The target is an Arm DNA-binding domain-containing protein from Gammaproteobacteria, or possibly one domain of it. Its site combines largely hydrophobic strands with neighboring loops and a short helix. The binder is a nanobody of 120 residues.

Target: MSLSDNWLRAINGNPYLEKPEFADRDGLSVRITPAGTITWQYRFRIDNPSGCLTFGLYPDLGLADARKLVPV

Starting design: EVQLVESGGGLVQAGGSLRLSCAASGFTISDYHMTWYRQAPGKEREWVAAILDNGRTSYADSVKGRFTISRDNSKNTVYLQMNSLKPEDTAVYYCNVLLRDSSGEPRAYWGQGTQVTVSS

Modelled complex:
């Protein structure tokens, strides 16, 4: 299942008590805090120090922006 | 060869300012998403700020309004202007780029880091 703009917009900035991470595709995911802060994350090689990079916050980066940053 | 070299760190009193530089070689910074991270002793690396290839920026909530990421494409250098510094900003600051290596695999490249120490 991939992420949608409508869902991200509905979550952003609102109290959030559900699952904290959701995958989009190609290693891209979001992490969501209880305050509704949405952070774009990219997981790739596990031998990197963290194996996870942060691209930025939604909506500074929209869904299309985040997807363009993923190496494909 | 891709290389990132951070500089501009130092000791500063709380409320002070510092400007960090990240000189890049081996690639053109305006073609890539460039980021600053920081890591305090015994803690995990923390994302700080990013500048996209199109110039859009994003900041962690903890630094928003105090830090500004920018770049000078003619010098192939990314900057982090840090104002209103707090003791909790004390960390080694790293710049980072994600690009494909010679084998075509995505790889994160990091500088050696520059130490920022904020005294109370």
């Amino acid at each position: 299942m991939s992420l949608s703009d409508n869902w991200l917009r509905a979550i952003n900035g609102n109290p959030y008590l559900e699952k904290p991470e959701f995958a989009d595709r190609d290693g891209l995911s979001v992490r969501i805090t209880p305050a509704g802060t949405i952070t774009w994350q990219y997981r790739f090689r596990i031998d990197n120090p963290s194996g996870c990079l942060t691209f930025g916050l939604y909506p500074d980066l929209g869904l299309a922006d985040a997807r363009k940053l993923v190496p494909v | 060869e891709v290389q990132l070299v951070e500089s501009g760190g130092g000791l500063v009193q709380a409320g002070g300012s510092l400007r960090l530089s990240c000189a890049a070689s081996g690639f053109t910074i305006s073609d890539y998403h460039m980021t600053w991270y920081r890591q305090a002793p015994g803690k995990e690396r923390e994302w700080v700020a990013a500048i996209l290839d199109n110039g859009r920026t994003s900041y962690a909530d903890s630094v928003k309004g105090r830090f500004t990421i920018s770049r000078d494409n003619s010098k192939n250098t990314v900057y982090l202007q840090m104002n209103s510094l707090k003791p909790e900003d004390t960390a080694v600051y790293y710049c980072n780029v994600l690009l494909r290596d010679s084998s075509g695999e995505p790889r994160a490249y990091w500088g050696q880091g520059t130490q920022v120490t904020v005294s109370s």

Numbering runs sequentially along each chain, without an antibody scheme. The site includes the target's strand residues Y42 and L53 to G56, loop residues F44, D60, L61 and L69 to V72, and helical D65. All structures and binding effects here are computed by a model, not measured. Each variant is compared with the working design, the best so far.

## Variant 1: position 98

Substituting L to F at position 98, in CDR3, is predicted to reduce affinity greatly. Leucine rests against the target's Y42, L53, F55 and P71. Phenylalanine is also hydrophobic, but this variant has no reliable pose, so contacts cannot explain the loss. The starting design is kept.

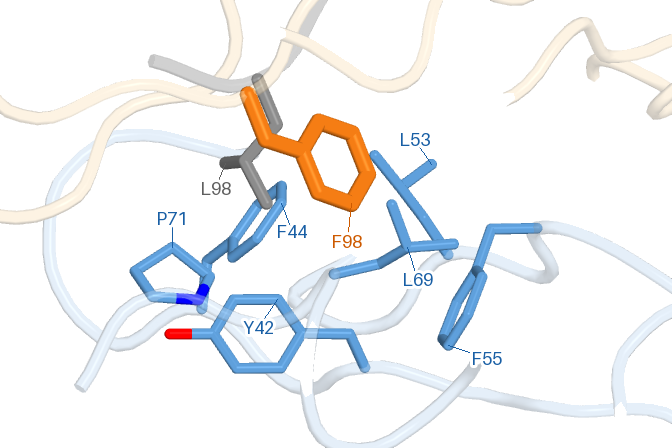
L to F at position 98 near target Y42, F44, L53, F55, L69 and P71, with the old side chain gray, the new one orange and target residues blue. In every panel, a dashed line is a polar contact in that particular model; the text follows the consensus of the predictions, so the two can differ.

## Variant 2: position 100

There is reason to expect that R to E at position 100 makes binding much weaker. This CDR3 arginine lies against the target's P71 and V72 and hydrogen-bonds to the V72 backbone. Glutamate is shorter and cannot donate such a bond, which may be why no dependable pose emerges. Arginine stays.

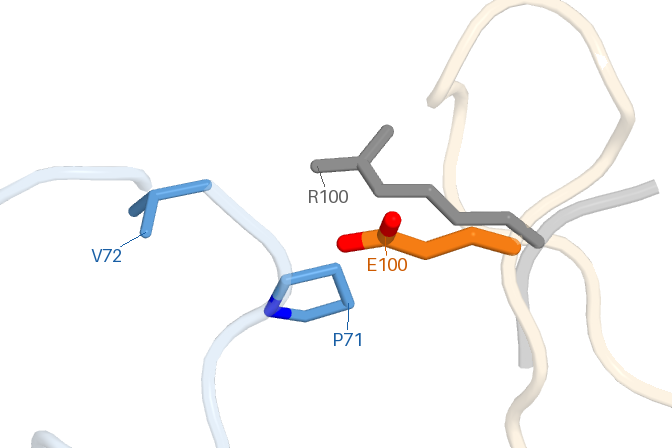
R to E at position 100, overlaid on the earlier pose beside target P71 and V72.

## Variant 3: positions 35 and 108

With T to K at position 35 and A to V at position 108, predicted binding drops sharply. In CDR1, T35 only grazes the target's T54, while A108 in CDR3 sits against its F44. Both replacements add bulk, but the resulting pose is uncertain and neither can be blamed individually. Both are discarded.

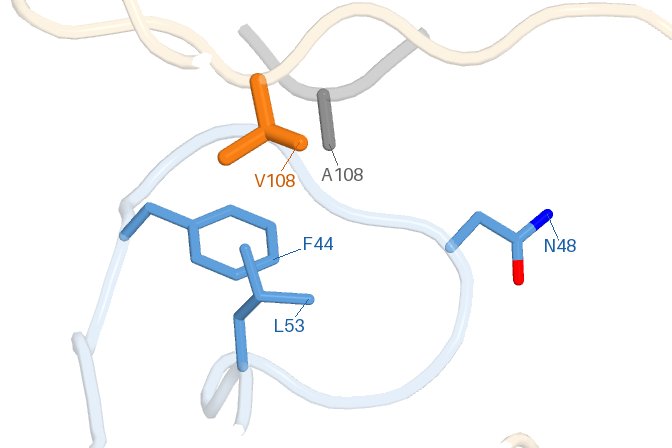
A to V at position 108, with target F44, N48 and L53.

## Variant 4: position 52

If the binder undergoes L to T at position 52, the complex is predicted to form more readily. Leucine in this CDR2 position leans on the target's L61, whereas the smaller threonine just brushes L61 and L69. Elsewhere, binder D61 gains a hydrogen bond to target T37, so the benefit may come from a shift in seating. This becomes the working design.

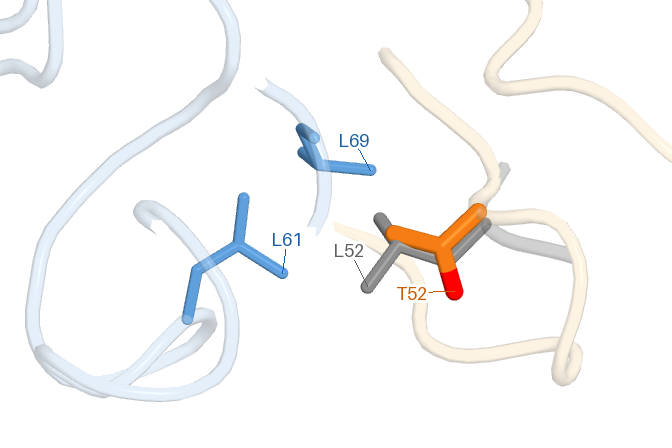
L to T at position 52, beside target L61 and L69.

## Variant 5: position 58

S to N at position 58, in CDR2, is a strongly affinity-reducing change in the model. Serine hydrogen-bonds to the target's D60 and L57 backbone. Asparagine keeps the backbone bond and lies against G56 and D60, but loses the bond to D60. Binder Y37 and D61 also lose contacts. Polarity alone seems insufficient, and serine stays.

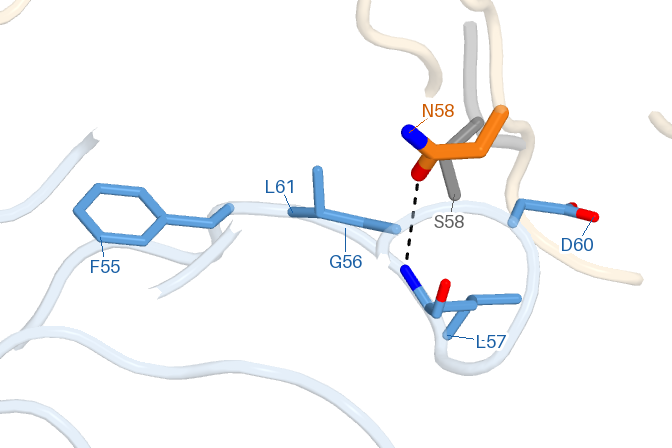
S to N at position 58, with target F55, G56, L57, D60 and L61.

## Variant 6: position 98

Made in the design carrying T52, L to F at position 98 is expected to strengthen binding. Leucine here touches the target's Y42, F44, L53, F55 and P71, while the ring settles against F44, L53 and L69. Binder H33 moves from target F55 to K68 and the D65 backbone, and binder Y32 gains contact with P71.

Only position 52 distinguishes this from variant 1, which suggests that the ring's value depends on how the rest of the binder sits. F98 is carried forward.

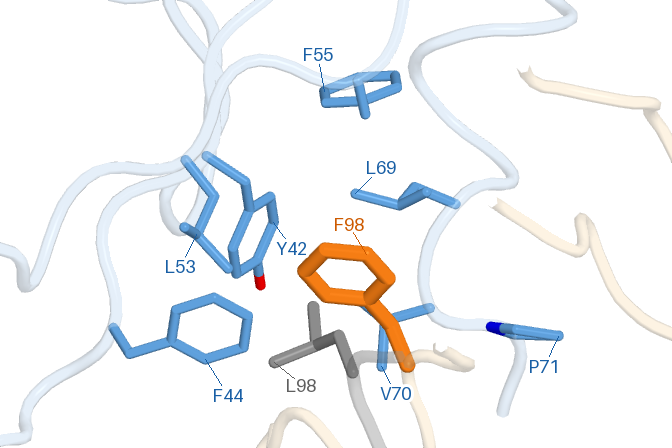
L to F at position 98, among target Y42, F44, L53, F55, L69, V70 and P71.

## Variant 7: positions 50 and 99

With A to L at position 50 and L to I at position 99, modelled binding rises. In CDR2, alanine scarcely reaches the target's F55, whereas leucine meets both F55 and L61, plausibly filling a hydrophobic gap. Binder W47 gains a hydrogen bond to the F55 backbone, and binder T52 a contact with D65. In CDR3, L99 only skims the target's V70, and isoleucine makes no lasting contact. Both substitutions are kept, though this variant cannot separate their effects.

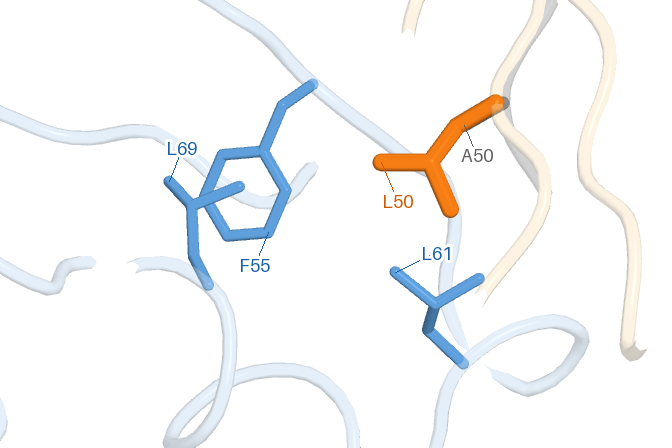
A to L at position 50, facing target F55, L61 and L69.

## Variant 8: position 50

If the binder reverts from L to A at position 50, the complex is predicted to form less readily. Contact with the target's L61 disappears and that with F55 becomes marginal, while the new W47 and T52 interactions go too. Since I99 is still present, this isolates a contribution from L50, which stays.

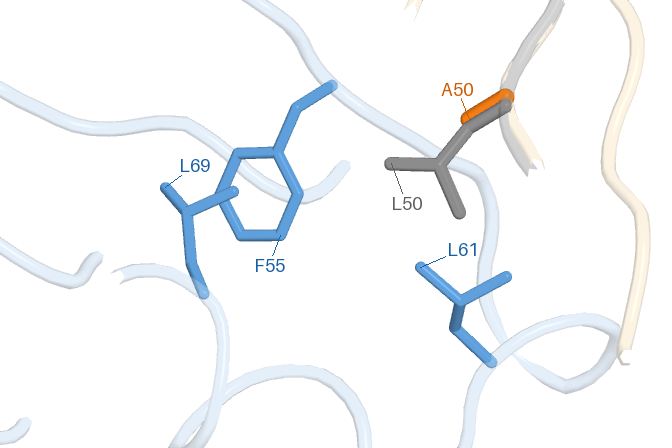
L to A at position 50, with target F55, L61 and L69.

## Variant 9: positions 57 and 58

Together, T to I at position 57 and S to Y at position 58 are predicted to lower affinity severely. T57 hardly contacts the target's D60, while S58 bonds to both D60 and the L57 backbone. Losing serine is a plausible cause, but the changes are coupled and yield no trustworthy pose. Neither is kept.

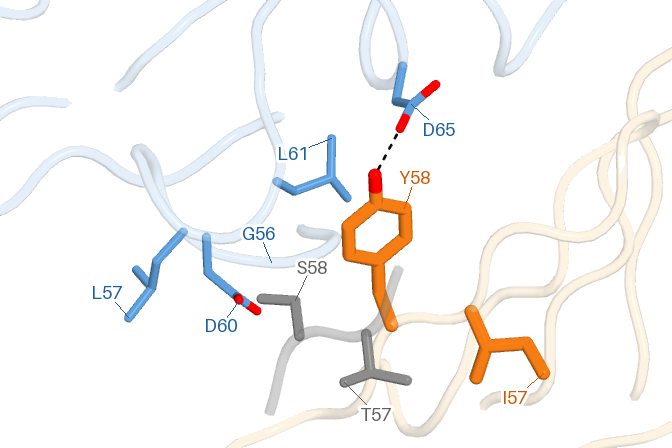
T to I at position 57 and S to Y at position 58, near target G56, L57, D60, L61 and D65.

## Variant 10: position 58

There is reason to expect that S to P at position 58 weakens binding. Proline rests on the target's D60 and L61 but makes neither of serine's hydrogen bonds, and binder W47 and L50 lose contacts. New salt bridges, from binder K64 to target D60 and binder R100 to target D26, apparently do not compensate. Serine is retained.

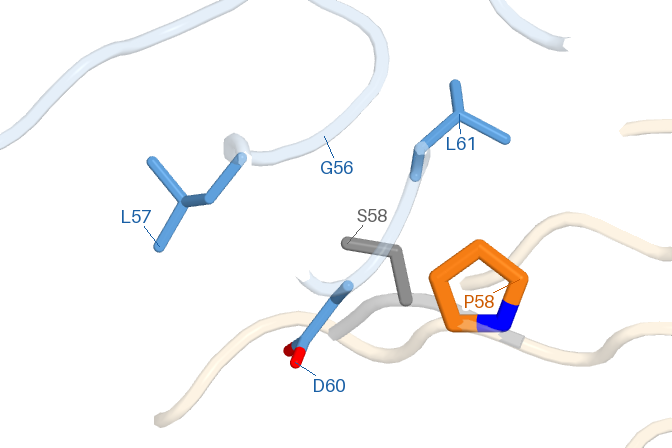
S to P at position 58, beside target G56, L57, D60 and L61.

## Variant 11: position 100

With R to G at position 100, computed binding falls steeply. In the working design, arginine lies on the target's V70 and hydrogen-bonds to the backbone of V70 and P71. Glycine has no side chain to do either, and the model cannot place the binder with confidence. Arginine remains.

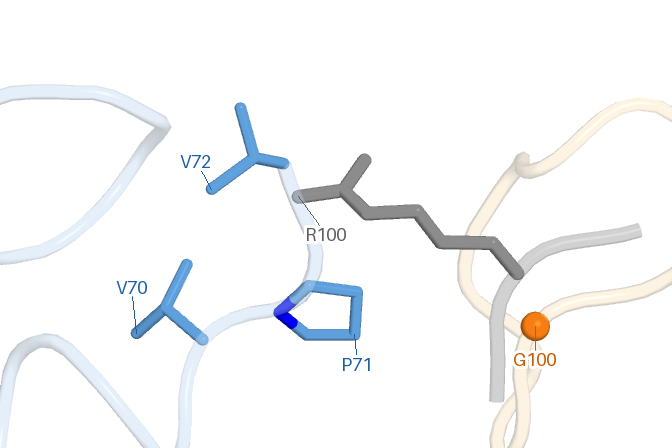
R to G at position 100, near target V70, P71 and V72.

## Variant 12: position 54

If the binder undergoes N to D at position 54, in CDR2, the complex is expected to form about as readily. Asparagine is only in glancing contact with the target's D65. Aspartate brings a like charge close to it, and binder T52 and R56 lose contacts. These changes look unfavorable and do not explain the even result. N54 stays.

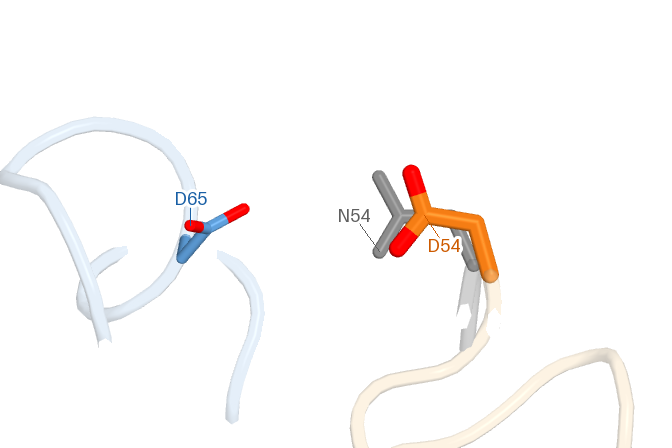
N to D at position 54, next to target D65.

## Variant 13: position 32

Y to L at position 32, in CDR1, is predicted to be roughly affinity-neutral. Both side chains rest on the target's P71, suggesting that this contact needs nonpolar surface but no aromatic ring. Contact with target L61 passes from binder T52 to S58. The working design keeps tyrosine.

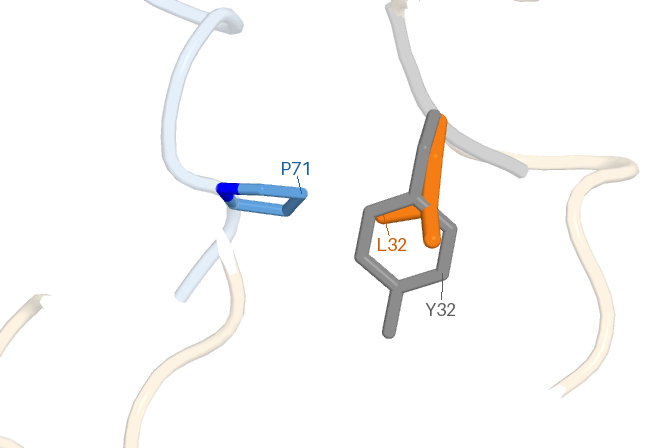
Y to L at position 32, against target P71.

## Variant 14: position 57

T to Y at position 57 is expected to leave binding about the same. Threonine grazes the target's D60, and tyrosine does little more with D60 and L61, so this CDR2 side chain probably lies at the interface's edge. That points toward position 58 as the trouble in variant 9, although I57 is never tested alone. Threonine stays.

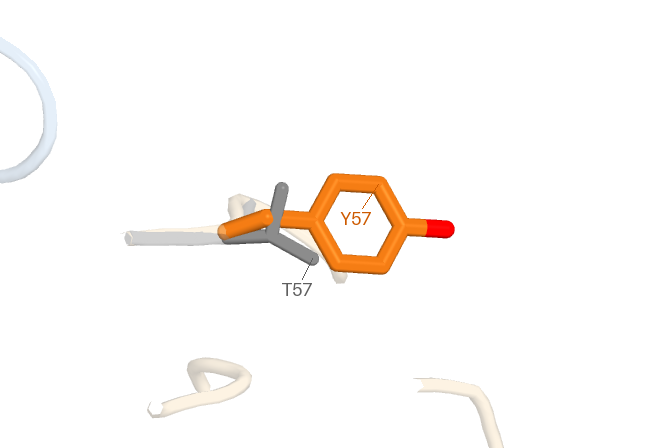
T to Y at position 57, with no target residue near enough to draw.

## Variant 15: position 58

With S to I at position 58, predicted binding drops markedly. Like proline, isoleucine contacts the target's D60 and L61 without either hydrogen bond. Binder W47 and L50 again lose contacts, while binder R100 pairs with target D26. Hydrophobic bulk appears a poor replacement for a small, well-placed hydroxyl, and serine is kept.

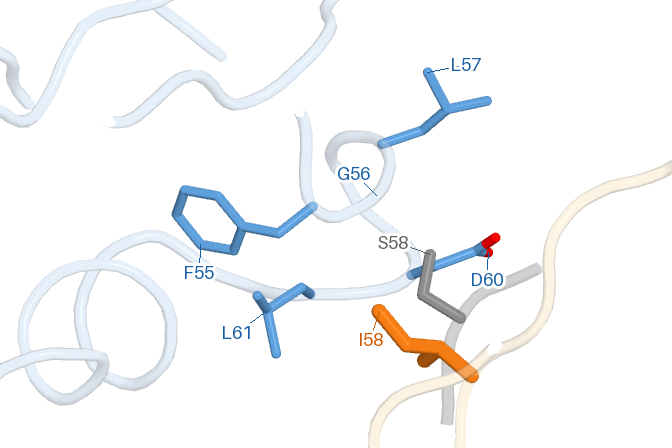
S to I at position 58, with target F55, G56, L57, D60 and L61.

## Variant 16: position 100

If the binder undergoes R to M at position 100, the complex is predicted to form far less readily. Methionine resembles arginine's long stem but lacks its charged, hydrogen-donating tip. No reliable pose results, suggesting that length cannot replace the bonds to the target's V70 and P71 backbone. The substitution is dropped.

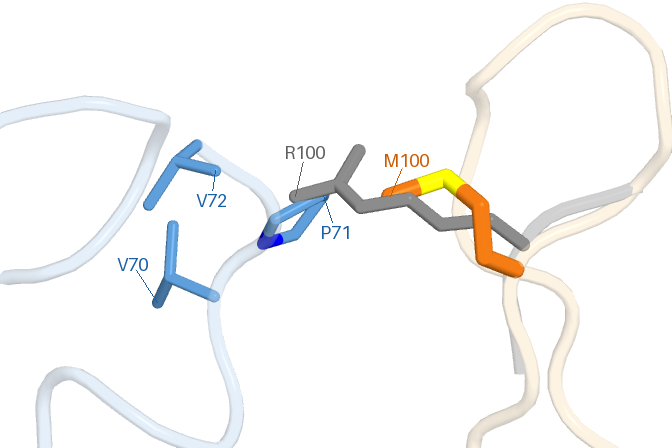
R to M at position 100, beside target V70, P71 and V72.

## Variant 17: position 100

R to L at position 100 is a strongly affinity-reducing change in the model. Leucine might suit the target's nonpolar V70, but its side chain offers the backbone no hydrogen bond, a lack shared by every replacement tried here. The pose is again uncertain, and arginine stays.

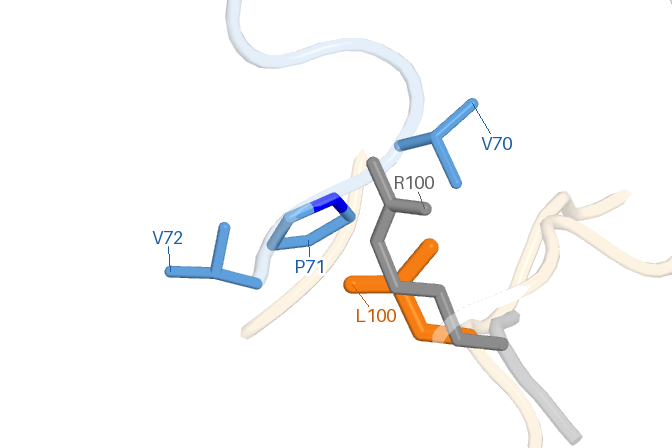
R to L at position 100, overlaid on the earlier pose near target V70, P71 and V72.

## The resulting design

The best design overall is variant 7, carrying L50, T52, F98 and I99. It is predicted to bind far better than the starting design, with a confidently modelled interface.

Final design: EVQLVESGGGLVQAGGSLRLSCAASGFTISDYHMTWYRQAPGKEREWVALITDNGRTSYADSVKGRFTISRDNSKNTVYLQMNSLKPEDTAVYYCNVFIRDSSGEPRAYWGQGTQVTVSS

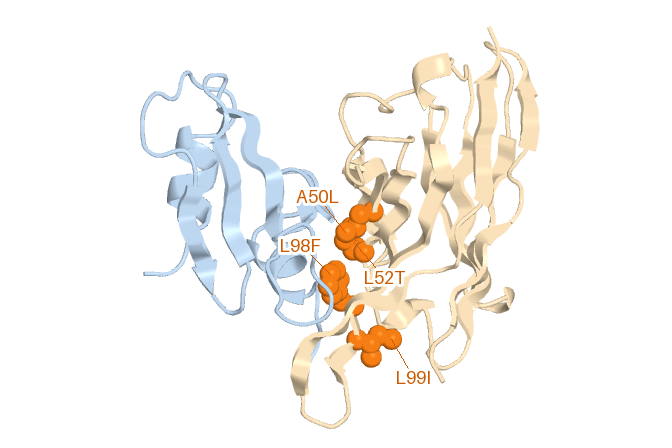
The whole final complex, with the target pale blue, the binder pale orange and side chains that differ from the start as orange spheres.

## What the target wants

The predictions favor a hydrophobic core flanked by precise hydrogen bonds. The binder's L50 covers the target's F55 and L61, and its F98 meets Y42, F44, L53, L69 and V70, though phenylalanine is favored only once the smaller threonine occupies position 52. Framework residues Y37, W47 and W110 lie along the target's strand from L53 to G56. Binder H33 and R56 engage the target's D65, but none of these five supporting residues is varied.

On one flank, the model prefers serine at binder position 58, bonding to the target's D60 and L57 backbone. On the other, it prefers arginine at position 100, bonding to the backbone of the target's V70 and P71. Binder positions 32, 54 and 57 tolerate the single substitutions tried, without predicted gain. The predictions argue against shrinking L50, replacing S58 or R100, and combining K35 with V108, and they caution that a substitution's effect can reverse when another part of the binder changes.